# An antibody interface with a LysR family transcriptional regulator

A helical glutamate stands out at this site on a LysR family transcriptional regulator: in the starting complex, it is ringed by polar side chains from the heavy chain of an antibody Fv. Structures and binding changes alike come from a model's prediction of each variant's interface, not from measurement.

Target sequence: MPSLSLRIDLDPDGRVGPGKIALLEQIEAMGSISAAARAVGMSYKRAWDLVEESNRIFGKPLVSTQAGGRRGGGAELTPAGTAVVRRYRAIEEAAGKAAALHMEALQAEIDGA

Starting Fv: VH: QVQLQQSGPRLVRPSQTLSLTCAISGDSISSRFVKWSWIRQSPSRGLEWLGRTSVGGSPTNYYAVSVKSRITVNPDTSRNQFTLQLNSVTPEDTALYYCARTRYFDEKDTFDFYWGQGTLVTVSS VL: QSALTQPASVSGSPGQSITISCTGTSSDIGGFNFVSWYQQHPDKAPKVLLYDVSKRPSGVSSRFSGSKSGNTASLTISGLQAEDQADYHCSSFTGDLLLVFGGGTKLTVL

Backbone model:
Amino acid sequence: MPSLSLRIDLDPDGRVGPGKIALLEQIEAMGSISAAARAVGMSYKRAWDLVEESNRIFGKPLVSTQAGGRRGGGAELTPAGTAVVRRYRAIEEAAGKAAALHMEALQAEIDGA
Amino acid sequence: QVQLQQSGPRLVRPSQTLSLTCAISGDSISSRFVKWSWIRQSPSRGLEWLGRTSVGGSPTNYYAVSVKSRITVNPDTSRNQFTLQLNSVTPEDTALYYCARTRYFDEKDTFDFYWGQGTLVTVSS
Amino acid sequence: QSALTQPASVSGSPGQSITISCTGTSSDIGGFNFVSWYQQHPDKAPKVLLYDVSKRPSGVSSRFSGSKSGNTASLTISGLQAEDQADYHCSSFTGDLLLVFGGGTKLTVL
Repeated sequence: MPSLSLRIDLDPDGRVGPGKIALLEQIEAMGSISAAARAVGMSYKRAWDLVEESNRIFGKPLVSTQAGGRRGGGAELTPAGTAVVRRYRAIEEAAGKAAALHMEALQAEIDGA
Repeated sequence: QVQLQQSGPRLVRPSQTLSLTCAISGDSISSRFVKWSWIRQSPSRGLEWLGRTSVGGSPTNYYAVSVKSRITVNPDTSRNQFTLQLNSVTPEDTALYYCARTRYFDEKDTFDFYWGQGTLVTVSS
Repeated sequence: QSALTQPASVSGSPGQSITISCTGTSSDIGGFNFVSWYQQHPDKAPKVLLYDVSKRPSGVSSRFSGSKSGNTASLTISGLQAEDQADYHCSSFTGDLLLVFGGGTKLTVL
């Protein structure tokens, strides 16, 4: 089954692709950057680097965190973070629908059918 | 100490709406980083996660594909509770329904999972 | 139909070790380190035994351990005791951020 992997280059200088979006989604789902990092198989440091890069691309926090202490640490998306994920997945869905027949045809060139 | 108390009908007729309530004590439904879920259990399908809501931060809902067209999970901050609404039920929706609270902790590397007591709902005519 | 496959039943004698498997796909167990295990005694809600494949919550005996290889996660119970007789469930996240469960395994301690 062929699949589509999208990278979007944003002005002035930003790249948003499946890796950053998947991490943000896992942070929303888990409430924790460390749990999200483990879920996608990356180091905690790498996950933080991606969060900071995403914040820089959009010029505002996409993730809100709380340091540990009596209440314990955690993380969640800001409204901006949620909007970025939602927009990316909508673009991905729209592009996938438009490309579906061509992707099947491309796969058939490999299979010889 | 977090406790989840469920309430709702035990018998619902086919095509009607199943509505269950989960009341929260010892925590706030608006607590950051917490997810509030509904899970059901039947002999034929075992445990089945239905959906979740979160109120803190940017409120977000996720629903299982099998019920996405019929389910709504609603937080009620004024009553510190959340509800399950499942429309157009059939006998296949007969199950033991649980509400649940989950939270991961970043720096403590722990996982809290609290279940309600369960509500057996029969869907039949 | 469960998204994850578990054996319907397993049995063991007191003092033995047993292993319960949970098999999914590369889109869930194989793709994420987010396997949880639950113990459920009759007429009780499930209780978390393990999360994140192998981590134990506070208060859970070290007799319970977990691992995963490829698309299969395993719960091992060492030194079986009568109170271990229960249903055991596994769960994992999918790439769509949905939670899926296995069909459950009834453990009988003979």

Antibody residues carry the prefix H: (heavy) or L: (light), and target residues have none. Numbering runs sequentially along each chain rather than by an antibody scheme.

The glutamate, Glu28, meets H:Lys35, H:Arg52, H:Thr60 and H:Tyr62. CDR-H1 covers the strand bearing Glu76, CDR-H3 reaches Ser32, Ser34 and the loop from Arg71 to Gly73, and CDR-L2 faces Arg38. Each step mutates the best design so far, called the reference, and is judged against it.

## The Glu76 strand and the helices facing the light chain

Step 1 introduces H:Gly57Val + L:Asp52Thr. The CDR-H2 glycine only grazes Glu76 and Leu77, while the CDR-L2 aspartate forms a salt bridge with Arg38. The pair is expected to help and becomes the reference. H:Val57 packs against Glu76, and L:Thr52 just brushes Met30 and Arg38; H:Lys35 gains contact with Ala29, and H:Ser58 with Pro79. Added packing may outweigh the lost salt bridge, although neither mutation can be credited alone.

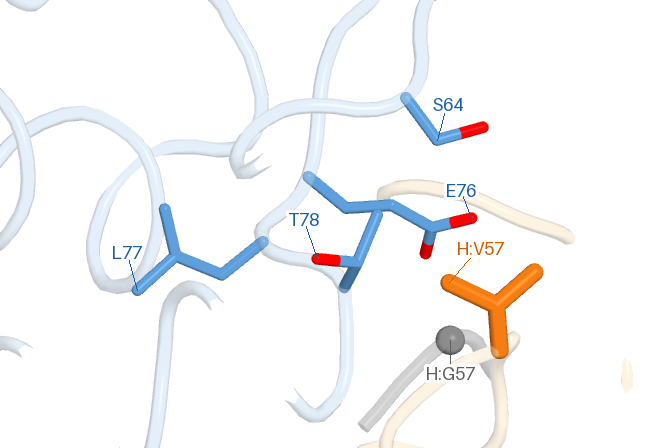
H:Gly57Val, with the old residue in gray, the new in orange, and target residues Ser64, Glu76, Leu77 and Thr78 in blue. Dashes in these pictures mark polar contacts in a single prediction; some don't hold up in repeat predictions, and the text doesn't count them.

In step 2, L:Thr52Asp + L:Phe93Glu restores the aspartate near Arg38 and replaces a CDR-L3 ring resting on Ala29. This is expected to hurt greatly, and the reference stands. No reliable pose emerges, so contacts cannot show whether the added negative charge or the missing ring matters more.

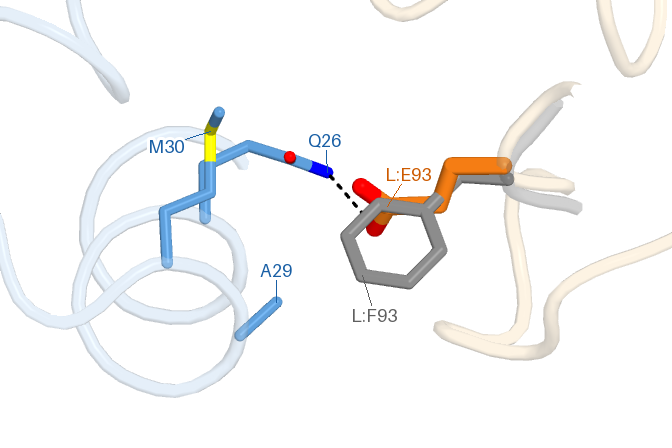
L:Phe93Glu beside target residues Gln26, Ala29 and Met30.

Step 3, H:Arg32Ser + H:Arg103Glu, changes two arginines. H:Arg32 hydrogen-bonds to Ser64 and pairs with Glu76, while H:Arg103 bonds to the backbone of Gly72 and Gly73. Expected to hurt severely, the variant is set aside. Its placement is uncertain, but serine lacks arginine's reach and charge, and glutamate cannot donate the same hydrogen bonds.

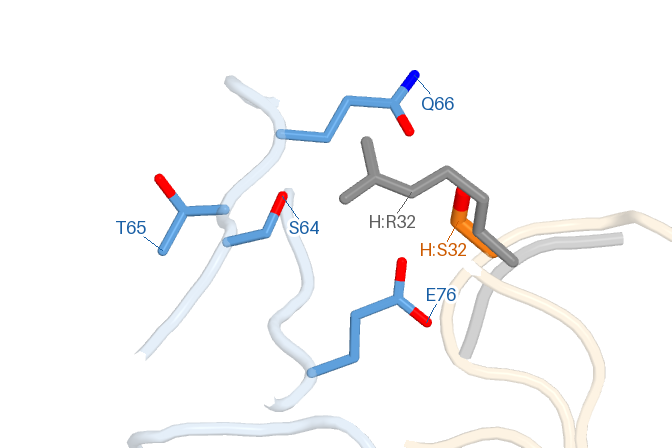
H:Arg32Ser with target residues Ser64, Thr65, Gln66 and Glu76.

Step 4 combines H:Val57Gly + H:Arg103Lys + L:Thr52Asp, altering the valine on Glu76, the arginine bonded to Gly72 and Gly73, and the threonine near Arg38. These too are expected to hurt greatly and are dropped. The complex cannot be modelled with confidence, and the lysine's effect is inseparable from the reversal of step 1.

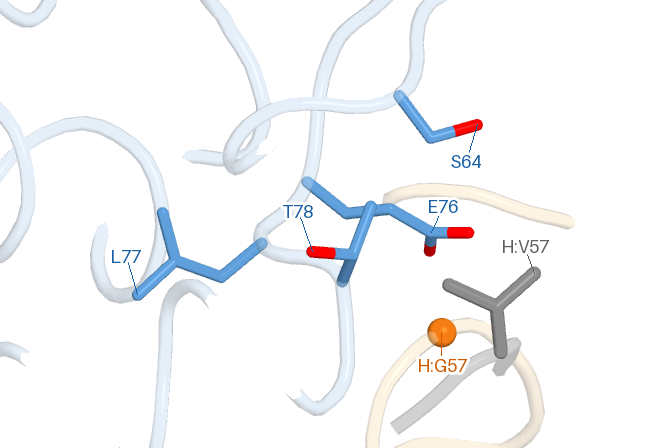
H:Val57Gly near target residues Ser64, Glu76, Leu77 and Thr78.

H:Arg32His, in step 5, changes only the CDR-H1 arginine linking Ser64 and Glu76. It is expected to hurt, so arginine stays. Histidine packs against Glu76 and hydrogen-bonds to it, but the salt bridge and the Ser64 bond are gone. A long, positively charged side chain seems better able to serve both partners.

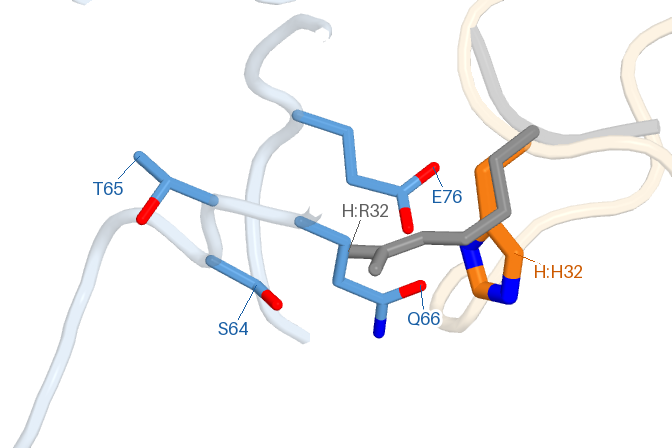
H:Arg32His facing target residues Ser64, Gln66 and Glu76.

Step 6, L:Phe93Tyr, adds a hydroxyl to the ring lying against Ala29. Predicted binding is essentially unchanged, and the reference is retained. Tyrosine keeps the Ala29 contact, while L:Phe34 picks up Gln26 and Ala39. The hydroxyl apparently finds no partner on the target.

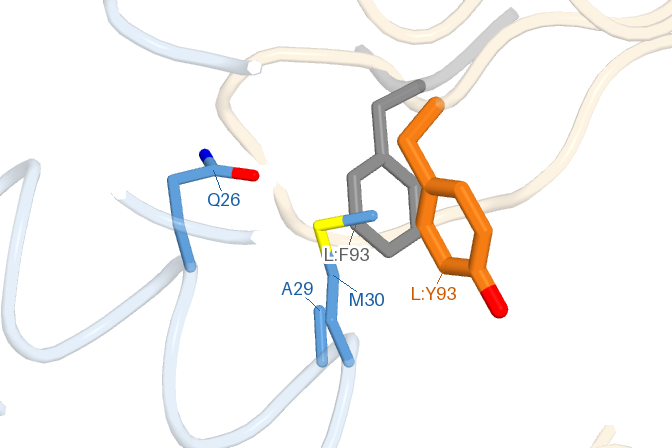
L:Phe93Tyr alongside target residues Gln26, Ala29 and Met30.

## Charged surfaces around Arg38, Glu28 and Glu76

Step 7 makes H:Glu107Lys + L:Lys55Arg + L:Phe93Glu. The CDR-H3 glutamate skims Ser34, Gly68 and Gly69, the lysine lies against the like-charged Arg38, and the phenylalanine rests on Ala29. Together they are expected to help, and all three are carried forward. H:Lys107 packs along Arg70, Arg71 and Gly72, L:Arg55 remains against Arg38, and L:Glu93 hydrogen-bonds to Gln26, which loses its contact with L:Phe32. The new packing and hydrogen bond may both contribute. L:Glu93 is tolerated here, which suggests that L:Thr52Asp, or the combination, was the problem in step 2.

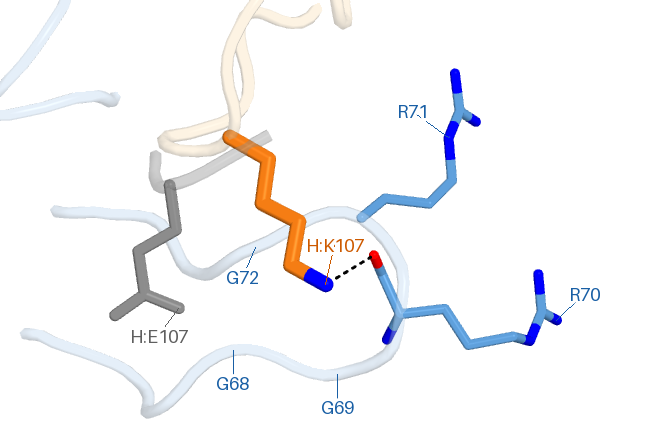
H:Glu107Lys and the target segment from Gly68 to Gly72.

In step 8, the mutations are H:Thr60Val + H:Phe105Asp + L:Tyr51Asp. The threonine hydrogen-bonds to Glu28, the phenylalanine leans on Arg71, and the framework tyrosine lightly touches Arg38. The set is expected to hurt and is not kept. Valine still touches Glu28 but cannot hydrogen-bond to it, H:Tyr62 lets go of Glu28, and neither aspartate holds a steady contact. H:Tyr104 gains Ser32 and Arg38, apparently too little to offset the losses around Glu28 and Arg71.

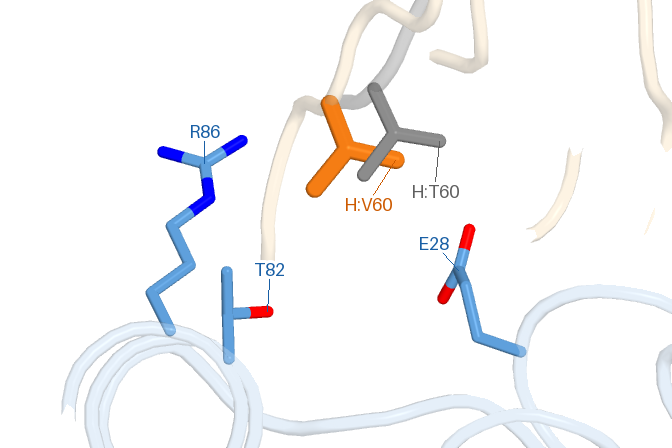
H:Thr60Val with target residues Glu28, Thr82 and Arg86.

Step 9 brings H:Phe33Tyr + H:Val57Lys + L:Arg55Trp. H:Phe33 nestles among Gly31, Gln66, Gly74, Ala75 and Glu76; the valine touches Glu76, and the arginine Arg38. The combination is expected to hurt badly, leaving the reference in place. There is no dependable structure to inspect. Every replacement is larger, so crowding is plausible, though it cannot be traced to one position.

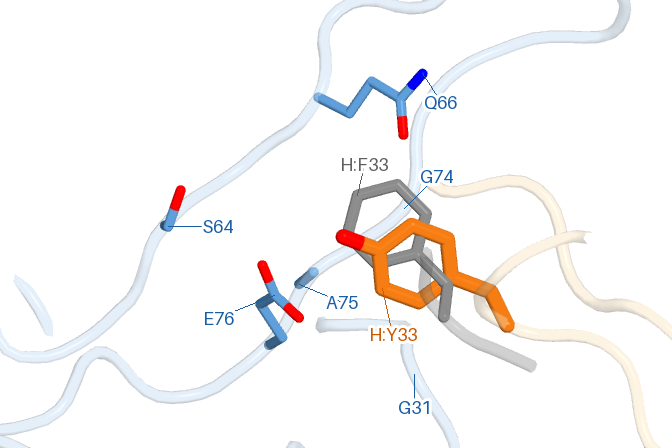
H:Phe33Tyr among target residues Gly31, Gln66, Gly74, Ala75 and Glu76.

With H:Val57Gly + L:Thr52Asp + L:Arg55Lys, step 10 returns three positions to their starting residues. In the reference, the valine packs against Glu76, the threonine now hydrogen-bonds to Arg38, and the arginine lies beside Arg38. The reversal is expected to hurt greatly and is discarded. No trustworthy pose results. As in step 4, the loss accompanies removal of H:Val57 and L:Thr52, suggesting that one or both still matter.

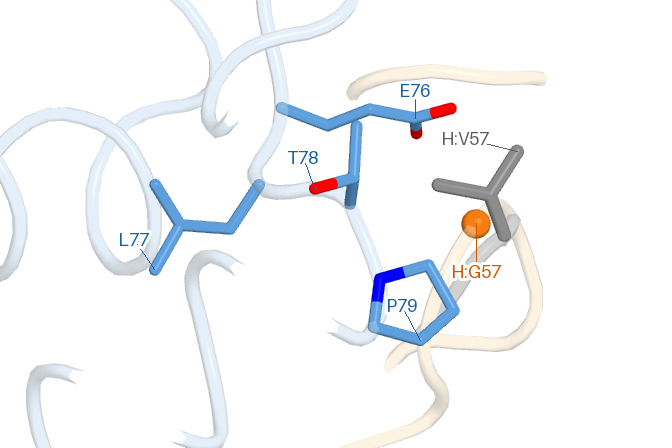
H:Val57Gly beside the target stretch from Glu76 to Pro79.

Step 11, H:Arg32Phe + H:Val57Thr, replaces the arginine bonded to Ser64 and Glu76 and the valine resting on Glu76. It is expected to hurt considerably, and neither mutation is adopted. H:Thr57 hydrogen-bonds to Glu76 and the Leu77 backbone, H:Asp109 pairs with Arg38, and H:Thr110 bonds to Arg71, yet H:Phe32 scarcely reaches Gln66 and Glu76. Losing the arginine is a likely cause, in line with step 5, although threonine is not tested alone.

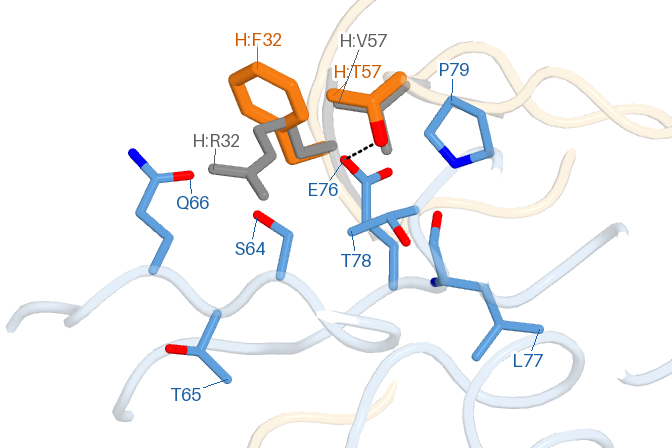
H:Arg32Phe + H:Val57Thr with target residues Ser64, Gln66, Glu76 and Leu77.

## CDR-H3 between Ser34 and the Arg71 loop

Step 12 lengthens two charged side chains through H:Lys35Arg + H:Asp106Glu. The lysine bonds to both the carboxylate and backbone of Glu28 and touches Ala29; the aspartate hydrogen-bonds to Ser32 and Ser34 and, through its backbone, to Gly73. Although charge is conserved, the pair is expected to hurt and is rejected. H:Arg35 keeps only the bond to the Glu28 backbone. H:Glu106 reaches Tyr44 and retains Ser32 but loses the Ser34 side chain. Length appears to matter at one or both positions.

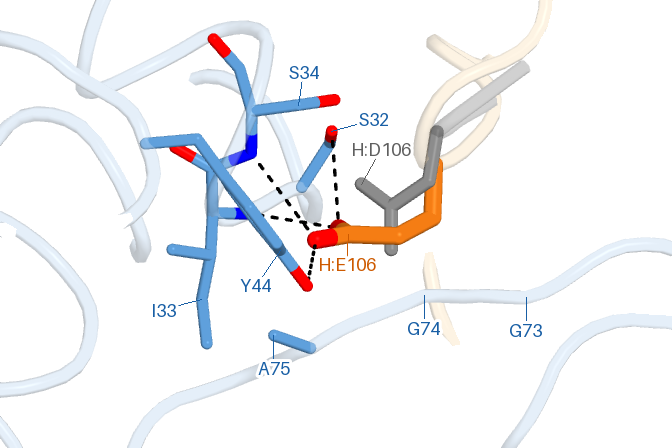
H:Asp106Glu amid target residues Ser32, Ile33, Ser34, Tyr44 and Gly73.

H:Lys108Ser, in step 13, shortens a CDR-H3 residue that has no lasting contact with the target. This single mutation is expected to help and enters the reference. Serine packs against Arg71 and hydrogen-bonds with its backbone. H:Asp109 now engages Ser34 and Arg38, and H:Thr110 bonds to Arg71, though H:Asp106 gives up its packing against Gly73. Removing a long cationic side chain probably lets the loop settle closer to this arginine-rich surface.

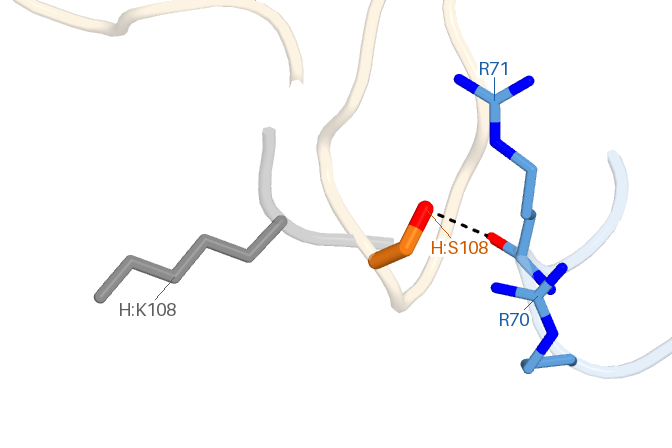
H:Lys108Ser next to target residues Arg70 and Arg71.

Step 14, H:Phe105Leu + H:Asp112Ile, alters two partners of Arg71: a ring that packs against it and a carboxylate that forms a salt bridge. The change is expected to hurt severely, so both residues stay. The variant cannot be placed reliably. Aromatic and acidic groups each suit arginine, and losing either could account for the result.

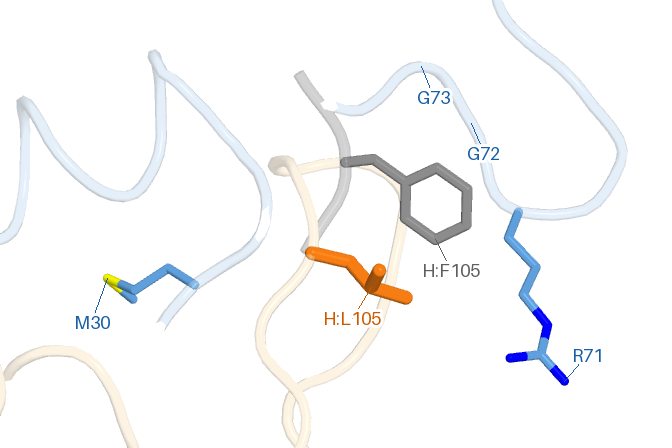
H:Phe105Leu with target residues Met30, Arg71, Gly72 and Gly73.

In step 15, H:Tyr104Trp enlarges the ring lying on Met30 and Ala35. Tryptophan is expected to hurt, and tyrosine is retained. Both contacts survive and H:Arg32 gains a bond to Gln66, but H:Phe33 loses Gly31 and H:Lys35 loses Ala29. The bulkier ring may shift CDR-H1 on the target, since its own contacts do not explain the decline.

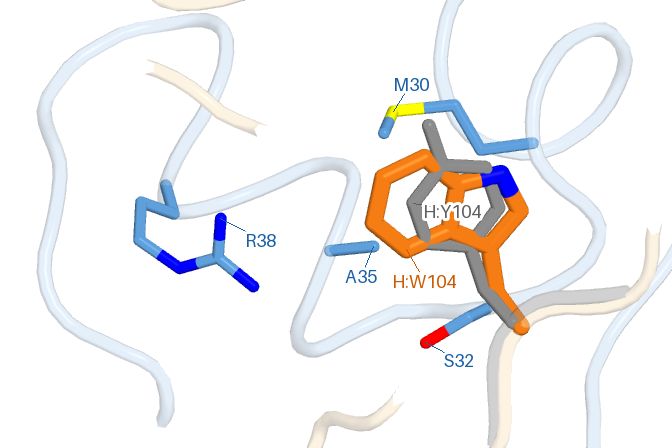
H:Tyr104Trp near target residues Met30, Ser32, Ala35 and Arg38.

Step 16 applies H:Asp106Thr + H:Asp109Leu. H:Asp106 bonds to the Ser32 and Ser34 side chains and the backbone of Ile33, Ser34 and Gly73, while H:Asp109 links Ser34 and Arg38. Expected to hurt greatly, the pair is not carried forward. No convincing pose is found, plausibly because this cluster of hydrogen-bond donors is left without either carboxylate.

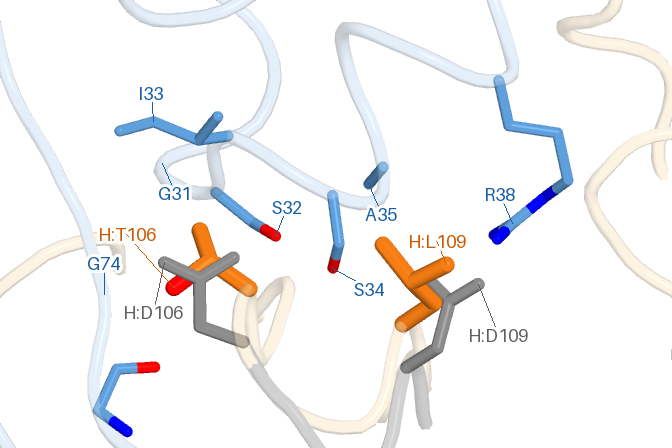
H:Asp106Thr + H:Asp109Leu laid onto the reference pose, with target residues Ser32, Ile33, Ser34, Arg38 and Gly73.

## The interface as a whole

The best design is the reference from step 13, carrying H:Gly57Val + H:Glu107Lys + H:Lys108Ser + L:Asp52Thr + L:Lys55Arg + L:Phe93Glu. Relative to the start, these mutations together are expected to help substantially.

Final Fv: VH: QVQLQQSGPRLVRPSQTLSLTCAISGDSISSRFVKWSWIRQSPSRGLEWLGRTSVGVSPTNYYAVSVKSRITVNPDTSRNQFTLQLNSVTPEDTALYYCARTRYFDKSDTFDFYWGQGTLVTVSS VL: QSALTQPASVSGSPGQSITISCTGTSSDIGGFNFVSWYQQHPDKAPKVLLYTVSRRPSGVSSRFSGSKSGNTASLTISGLQAEDQADYHCSSETGDLLLVFGGGTKLTVL

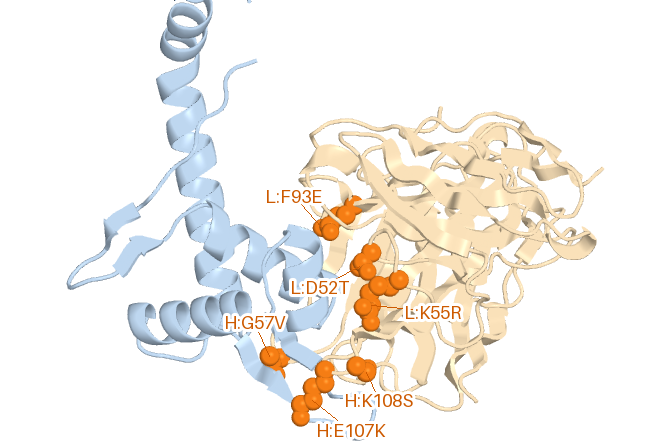
The final complex, with the target in pale blue, the Fv in pale orange, and side chains that differ from the start as orange spheres.

The predictions favor an interface carried mainly by the heavy chain. At the Glu76 strand, they prefer the long, cationic H:Arg32 alongside nonpolar packing from H:Phe33 and H:Val57. Around Glu28, they favor the positive charges of H:Lys35 and H:Arg52 and the hydroxyls of H:Thr60 and H:Tyr62.

In CDR-H3, the preferred arrangement places short carboxylates, H:Asp106 and H:Asp109, against Ser32, Ser34 and Arg38, with H:Tyr104 on Met30 and Ala35. Arg71 is met by aromatic H:Phe105, acidic H:Asp112, and the small polar H:Ser108 and H:Thr110. The light chain adds hydrogen bonds from neutral L:Thr52 to Arg38 and from L:Glu93 to Gln26. Only the preferences for H:Arg32, H:Tyr104 and H:Ser108 rest on single mutations; the others are inferred from combinations or modelled contacts.

The predictions argue against replacing H:Arg32, enlarging H:Tyr104, keeping lysine in place of H:Ser108, or stripping polar partners from Glu28, Ser34 and Arg71. Charge matching alone is a poor guide: every variant that restores L:Asp52 near Arg38 fares much worse, albeit with other mutations present, while the best design tolerates L:Arg55 beside that same arginine.